# Designing a minibinder for an Ogr/Delta-type zinc finger protein

The binder covers a set of strands and an adjoining loop on its target, a zinc finger Ogr/Delta-type domain-containing protein. The strands present arginines, small polar side chains and a tyrosine, while the loop offers a valine next to a glutamate.

Target sequence: MKMKCPHCDARMHIRTSRAVSLLSRELYLQCPNVECAYTCVAILSAVRTIAPSMRPNPKAYLPVGRTRLLPQNPCQLDLLPG

Starting binder, 64 residues: SNSSPDSEENRRFLKAMEKGNIEMIEKIQERMKDGDVSESKRRRYRKNIRNFRREIEEIRAELQ

Computed backbone of the complex, before any changes:
Amino acid sequence: MKMKCPHCDARMHIRTSRAVSLLSRELYLQCPNVECAYTCVAILSAVRTIAPSMRPNPKAYLPVGRTRLLPQNPCQLDLLPG
Amino acid sequence: SNSSPDSEENRRFLKAMEKGNIEMIEKIQERMKDGDVSESKRRRYRKNIRNFRREIEEIRAELQ
Repeated sequence: MKMKCPHCDARMHIRTSRAVSLLSRELYLQCPNVECAYTCVAILSAVRTIAPSMRPNPKAYLPVGRTRLLPQNPCQLDLLPG
Repeated sequence: SNSSPDSEENRRFLKAMEKGNIEMIEKIQERMKDGDVSESKRRRYRKNIRNFRREIEEIRAELQ
């Protein structure tokens, strides 16, 4: 997966990741440009189902969605201290 | 503990985060040896090093 640094043109490096749920992963991202050095943790998540599974797992439920909406703000989790 | 797959994945994640933060500190310190680096940029680099060090301490505490 290719992701550009939001502060410069460098390609962000996904240094590592871990599962948060069946539908999401936490990613450790680092800009390789030392003049920028932006470093953050991001969430990669499924946001809507286009076609439901023919063999559903209820722990992985995600509603069928309409038009694609881009996830805007993983910072909505910044109110969770732990 | 390394007895659970989730626990092992979490440990791998934290160790890679620690390593990445350490490597960036080292890169910044090497960059600051250059005499061309301005005073305001040096202040920003030092702030970033403090943030990385704080994160490393929290990671190490979690790995205990």

Helix 1 of the binder runs along this surface. Its Glu9 pairs with target Arg25, Phe13 lies across the strands, Met17 and Asn21 meet target Tyr28, and Met24 and Arg31 reach the loop. Binder helix 2 adds Lys41 and Phe52.

All structures, gains, losses and neutral effects described here are computed estimates, not measurements. Each candidate is made from and compared with the working design, the best one so far.

## Helix 1 on the target strands

Candidate 1 mutates binder phenylalanine 13 to tryptophan, glycine 20 to glutamine and glutamate 23 to glutamine. Predicted affinity decreases. In the working design, Phe13 rests on target Thr16, Ser17, Arg18, Glu26 and Tyr28, the Gly20 backbone hydrogen-bonds to target Gln30, and Glu23 forms a salt bridge with target Arg15. The candidate cannot be placed reliably, so crowding by the larger side chains is only a possibility.

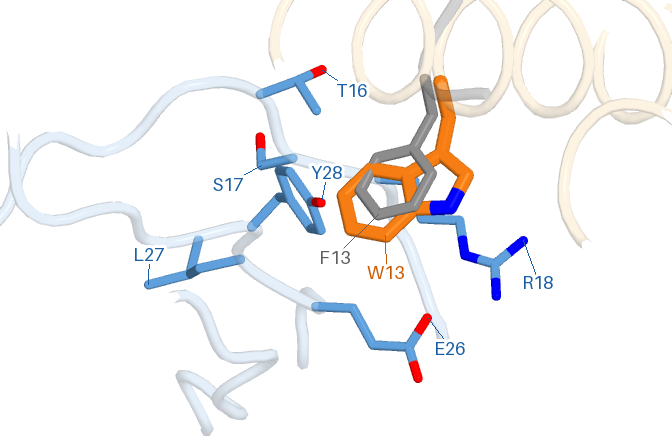
Phenylalanine 13 to tryptophan near target Thr16, Arg18, Glu26 and Tyr28, with the old side chain gray, the new one orange and target residues blue. Dashes in these pictures mark polar contacts in a single prediction; the text counts only contacts that most of the models share.

Candidate 2, glutamate 23 to histidine with phenylalanine 52 to isoleucine, is disfavored by the calculation. It removes the negative charge facing target Arg15 and the ring lying against target Thr39. Either could matter, but the new binding geometry is uncertain.

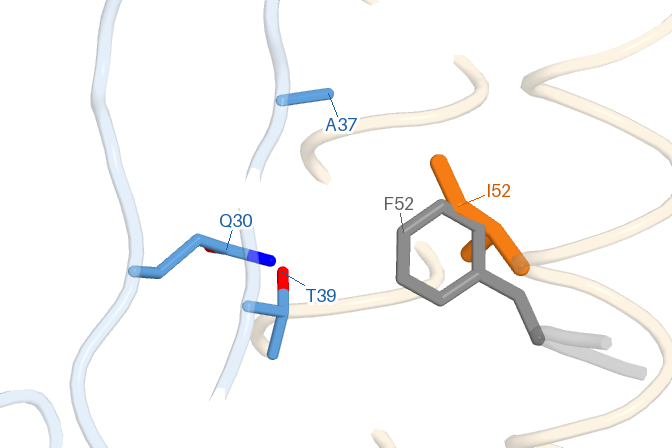
Phenylalanine 52 to isoleucine, with target Gln30, Ala37 and Thr39.

Candidate 3 changes phenylalanine 13 to glutamine and arginine 31 to tyrosine, for a predicted loss. Binder Arg31 normally leans on target Val34 and pairs with target Glu35. No dependable model of the complex emerges, though tyrosine cannot supply that charge and glutamine lacks the flat face of Phe13.

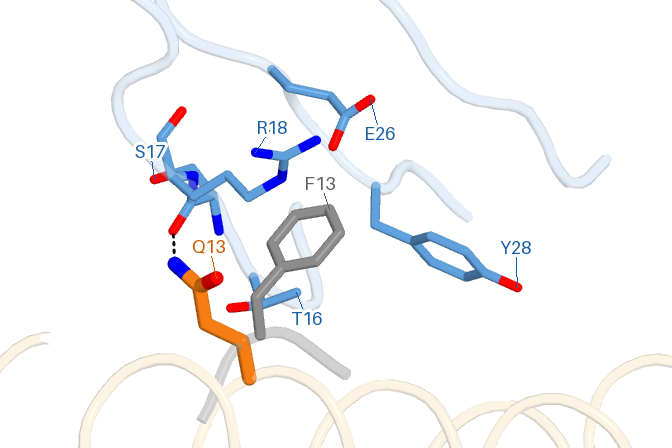
Phenylalanine 13 to glutamine among target Thr16, Ser17, Arg18, Glu26 and Tyr28.

Candidate 4 combines glycine 20 to phenylalanine, asparagine 21 to tyrosine and glutamate 23 to aspartate, and is expected to be a weaker binder. Its placement is unresolved. The original Gly20 and Asn21 hydrogen-bond to target Gln30 and Tyr28 respectively, suggesting a close approach with little room for rings. The starting sequence remains the working design.

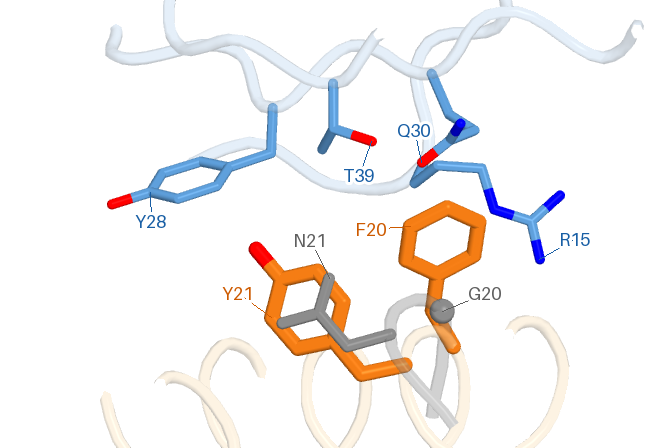
Glycine 20 to phenylalanine and asparagine 21 to tyrosine, beside target Arg15, Tyr28 and Gln30.

## The Val34 loop and the strand arginines

Candidate 5 mutates serine 4 to glycine and tyrosine 45 to phenylalanine. Predicted affinity increases. Binder position 4 lies in a loop and makes no lasting target contact, while either ring at position 45, on helix 2, only grazes target Val34 and Glu35. Binder Met24 gains contact with Val34, but the mutated residues' own contacts do not explain the result. Both mutations are carried forward.

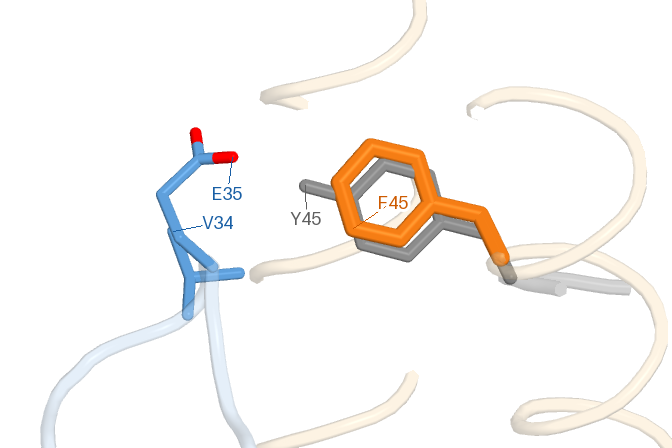
Tyrosine 45 to phenylalanine near target Val34 and Glu35.

Candidate 6 changes asparagine 10 to aspartate, alanine 16 to glycine and glycine 20 to alanine, giving a large predicted gain. Where Asn10 only brushes target Arg18, Asp10 forms a salt bridge. Gly16 gives up most of the contact with target Thr16, and Ala20 settles against target Arg15 and Tyr28 in place of glycine's backbone hydrogen bond to Gln30.

Elsewhere, binder Asn21 gains packing with target Tyr28, binder Phe45 meets target Glu35, and binder Phe52 shifts from target Thr39 to Ala37. The charge pair and a snug, helix-favoring methyl group are plausible causes, although no mutation is isolated. This becomes the working design.

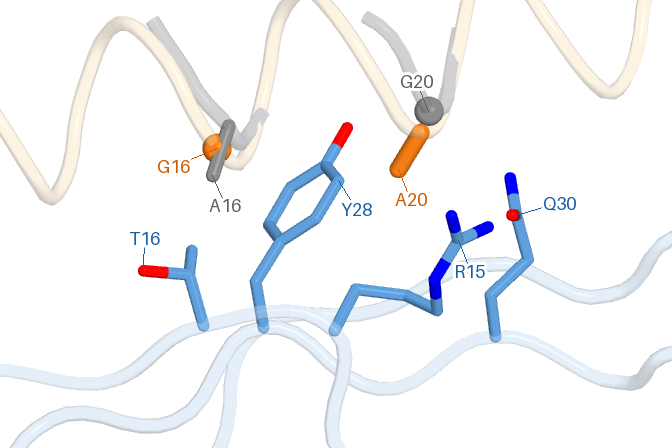
Glycine 20 to alanine and alanine 16 to glycine, with target Arg15, Thr16, Tyr28 and Gln30.

Candidate 7 carries aspartate 10 to tryptophan, lysine 27 to methionine and phenylalanine 45 to histidine. Predicted affinity decreases sharply. Trp10 touches target Arg18 without pairing with its charge, and binder Glu9 loses its salt bridge to target Arg25. Met27 trades a hydrogen bond to the target Pro32 backbone for contact with Val34, while His45 stays against target Glu35. Nonpolar contact appears to be a poor replacement for these polar links.

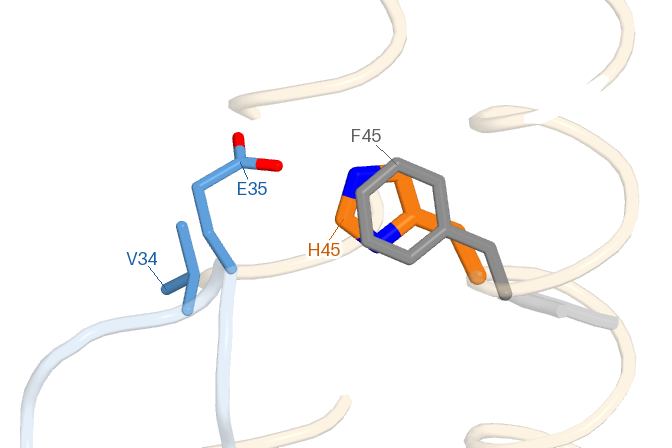
Phenylalanine 45 to histidine beside target Val34 and Glu35.

Candidate 8, isoleucine 28 to leucine with lysine 41 to threonine, brings a predicted loss. Leu28 keeps the contact with target Val34, but the short, neutral Thr41 loses lysine's packing and salt bridge with target Glu35, which seems the likelier cause.

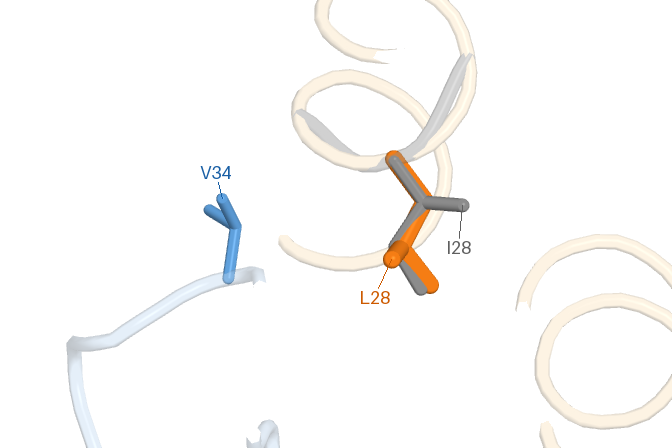
Isoleucine 28 to leucine next to target Val34.

## Around target Tyr28 and Thr16

Candidate 9 mutates lysine 15 to arginine, asparagine 21 to aspartate and glutamate 26 to arginine in the binder. Predicted affinity is essentially unchanged. Binder positions 15 and 26 stay clear of the target, and Asp21 preserves both the hydrogen bond and the packing with target Tyr28. Binder Phe52 regains target Thr39. The mutations are not adopted.

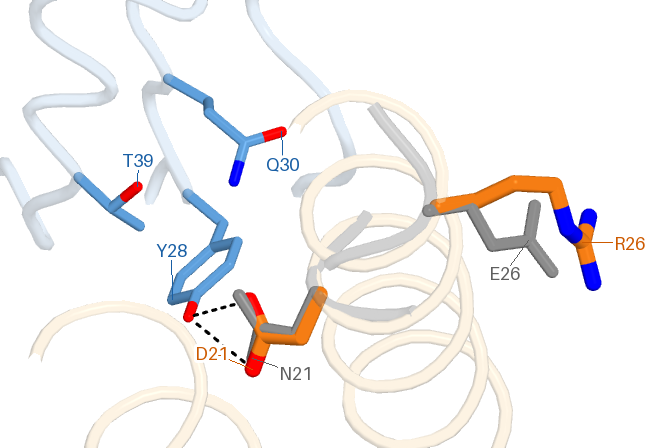
Binder asparagine 21 to aspartate and glutamate 26 to arginine, with target Tyr28, Gln30 and Thr39.

Candidate 10 combines phenylalanine 13 to tyrosine, asparagine 21 to methionine and isoleucine 28 to leucine. The calculation strongly disfavors it. Tyr13 keeps the ring's contacts and adds a hydrogen bond to target Glu26, and Leu28 still meets target Val34. Met21, however, lies against target Tyr28 with no hydrogen bond, and binder Met24, Phe45 and Phe52 lose contacts with the target loop, though Phe52 picks up target Thr39. These losses may outweigh the new bond.

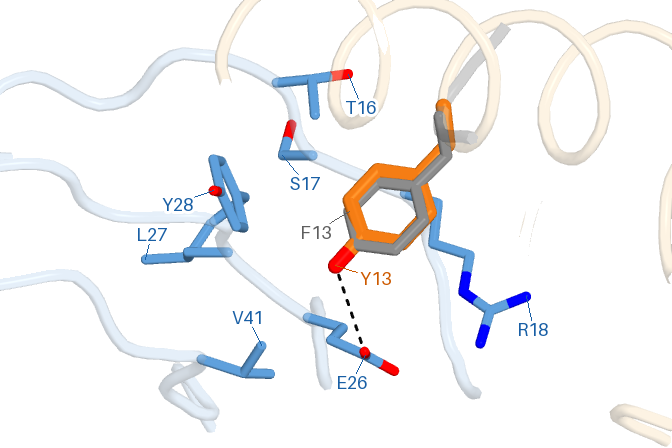
Phenylalanine 13 to tyrosine among target Thr16, Arg18, Glu26 and Tyr28.

Candidate 11 changes arginine 12 to glutamate, methionine 17 to aspartate and asparagine 48 to lysine, and is expected to be a much weaker binder. The complex cannot be modelled with confidence. In the working design, Arg12 and Asn48 only skim target Thr16 and Cys36, whereas Met17 rests on target Tyr28. Putting a short, charged group against that ring is a plausible cost.

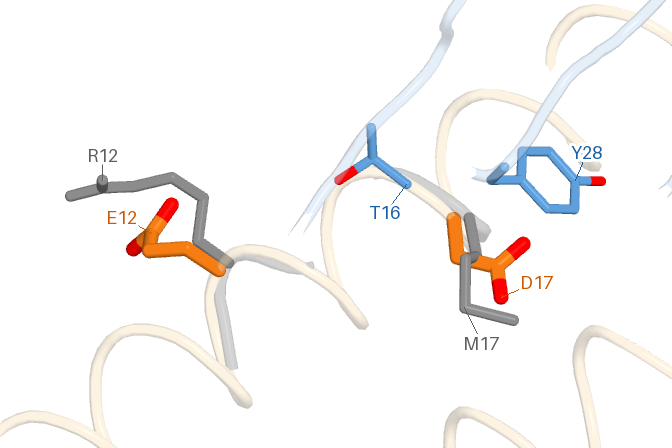
Methionine 17 to aspartate and arginine 12 to glutamate, near target Thr16 and Tyr28.

Candidate 12 carries phenylalanine 13 to leucine, alanine 20 to asparagine and arginine 31 to serine. The predicted loss is large. The mutations remove the ring on the strands, enlarge the side chain facing target Arg15 and Tyr28, and take a charged partner from target Glu35. With no trustworthy structure, their shares remain unknown.

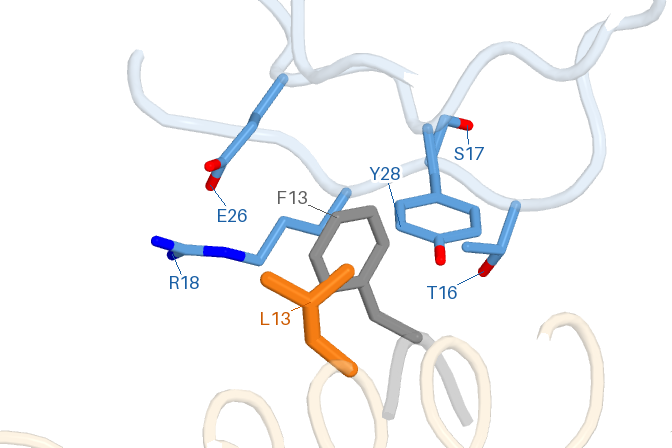
Phenylalanine 13 to leucine, with target Thr16, Ser17, Arg18, Glu26 and Tyr28.

Candidate 13 mutates phenylalanine 13 to serine, isoleucine 28 to methionine and lysine 41 to tyrosine. Predicted affinity decreases steeply. Of the target patch under Phe13, Ser13 reaches only Arg18. Met28 retains target Val34, but Tyr41 lets go of target Glu35, and binder Ala20 and Asn21 lose their packing with target Tyr28. The hold on both strands and loop seems to suffer.

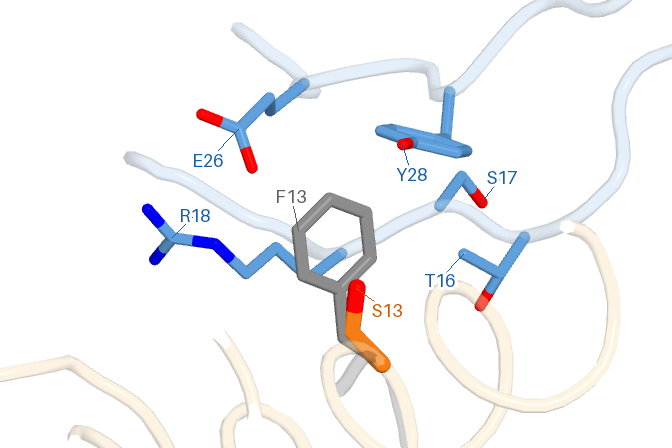
Phenylalanine 13 to serine near target Thr16, Arg18, Glu26 and Tyr28.

## The binder's N-terminus and the interface rim

Candidate 14 changes serine 1 to glycine, glutamate 8 to proline and asparagine 51 to aspartate, and is about neutral in the calculation. These binder positions, in the opening loop, helix 1 and helix 2 respectively, have no persistent target contact before or after, which probably explains the tolerance. Candidate 6 remains the working design.

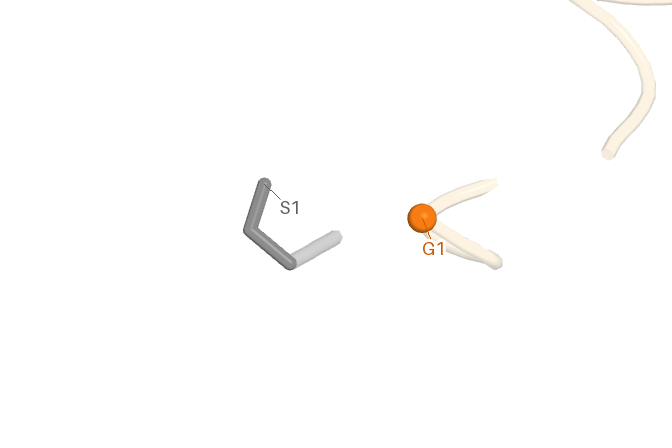
Serine 1 to glycine, with the old binder laid onto the new pose and no target residue near enough to draw.

## Both helices and the surface from target Arg18 to Tyr28

Candidate 15 combines arginine 12 to leucine, asparagine 21 to valine and asparagine 48 to valine, for a predicted loss. Binder position 12 still only grazes target Thr16, and position 48 loses its faint contact with target Cys36. Val21 touches target Tyr28, but its side chain cannot hydrogen-bond, and binder Phe45 slips off target Glu35. As with Met21, the missing bond may contribute.

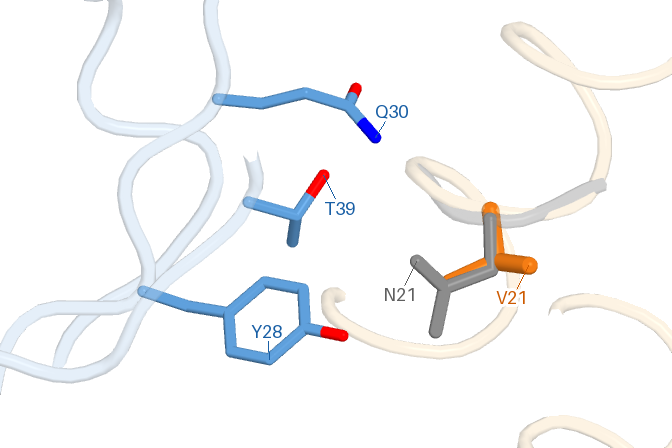
Asparagine 21 to valine beside target Tyr28, Gln30 and Thr39.

Candidate 16, with glutamate 9 to tryptophan, methionine 17 to phenylalanine and asparagine 21 to tyrosine, is heavily disfavored by the calculation. Binder Glu9 normally lies along target Arg18, hydrogen-bonds to the target Ala19 backbone and pairs with target Arg25. Tryptophan removes that charge, and the other new rings may crowd target Tyr28, although the modelled arrangement is too uncertain to tell.

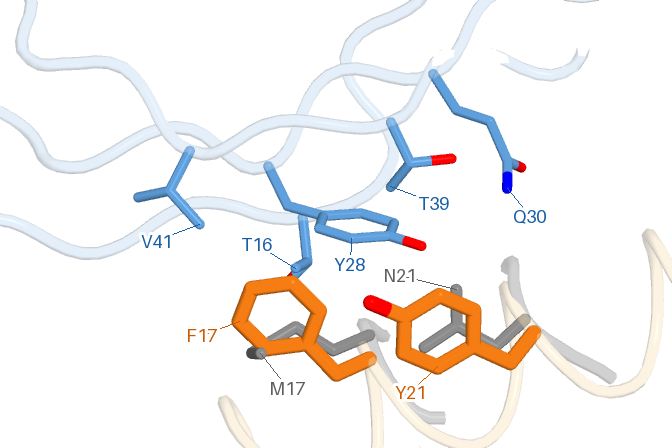
Methionine 17 to phenylalanine and asparagine 21 to tyrosine, with target Thr16, Tyr28, Gln30 and Thr39.

Candidate 17 mutates leucine 14 to phenylalanine, asparagine 21 to aspartate and glutamate 55 to histidine. Predicted affinity increases. Unlike Glu55, His55 reaches from helix 2 to target Tyr28, both resting against it and hydrogen-bonding to it. Asp21 keeps a hydrogen bond to that tyrosine but not the packing, Phe14 newly brushes target Arg18, and binder Phe52 adds target Thr39. Since Asp21 also appears in the neutral candidate 9, His55 is a likely contributor, though it is never tested alone. All three mutations enter the working design.

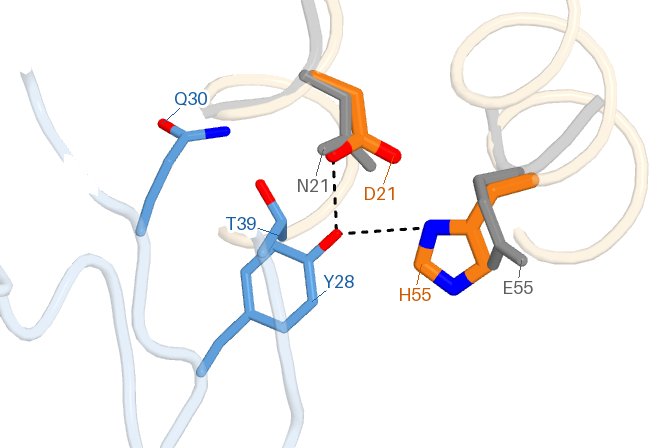
Asparagine 21 to aspartate and glutamate 55 to histidine, around target Tyr28, Gln30 and Thr39.

Candidate 18 changes glutamate 9 to tyrosine, phenylalanine 13 to valine and phenylalanine 14 to tyrosine. A large predicted loss follows. Tyr9 retains target Arg18 and the Ala19 backbone bond, but not the salt bridge to target Arg25. Val13 reaches only target Arg18, Tyr14 loses its light touch there, and binder Asp10 no longer pairs with that arginine. Reduced packing and lost charge pairs probably both count, and the mutations are dropped.

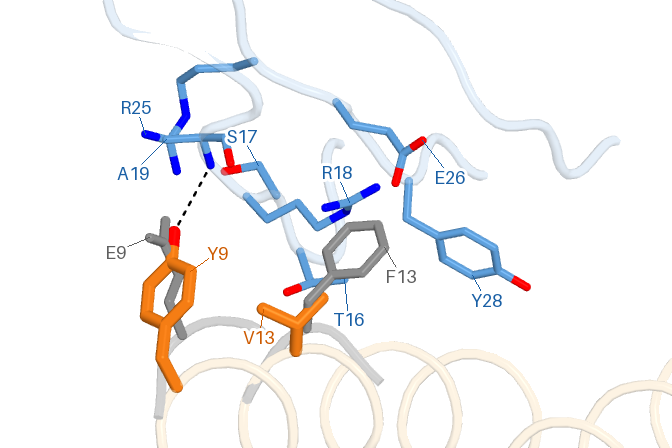
Phenylalanine 13 to valine and glutamate 9 to tyrosine, with target Thr16, Arg18, Ala19, Arg25 and Tyr28.

## The whole interface

The best design overall is candidate 17, with a large predicted gain over the start. It carries Gly4, Asp10, Phe14, Gly16, Ala20, Asp21, Phe45 and His55, accumulated from candidates 5, 6 and 17, and its interface is predicted with confidence.

Final sequence: SNSGPDSEEDRRFFKGMEKADIEMIEKIQERMKDGDVSESKRRRFRKNIRNFRRHIEEIRAELQ

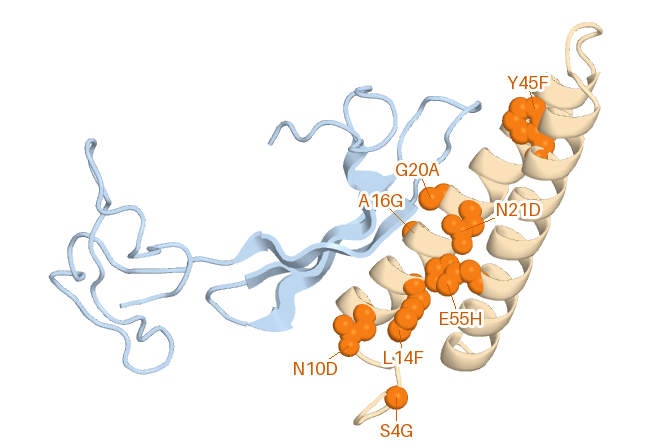
The final complex, with the target pale blue, the binder pale orange and side chains that differ from the start as orange spheres.

The predictions favor a binder that matches the target's charges across the site. Acidic binder residues Glu9, Asp10 and Glu23 face target Arg25, Arg18 and Arg15 respectively, while the binder's basic Arg31 and Lys41 share target Glu35.

On the strands, they favor phenylalanine at binder position 13, and every candidate replacing it fares worse in the calculation. Target Tyr28 is best surrounded by a nonpolar Met17, a small Ala20 and hydrogen-bonding partners: aspartate or asparagine at 21 and histidine at 55. Along the target loop, binder Met24, Ile28, Phe45 and Phe52 supply nonpolar contact, and Lys27 hydrogen-bonds to the backbone.

Because the mutations come in groups, each positional preference is an inference. Taken together, the predictions argue against breaking the salt bridges, shrinking or enlarging Phe13, placing a charge or ring at 17, going larger than alanine at 20, and putting nonpolar or aromatic side chains at 21.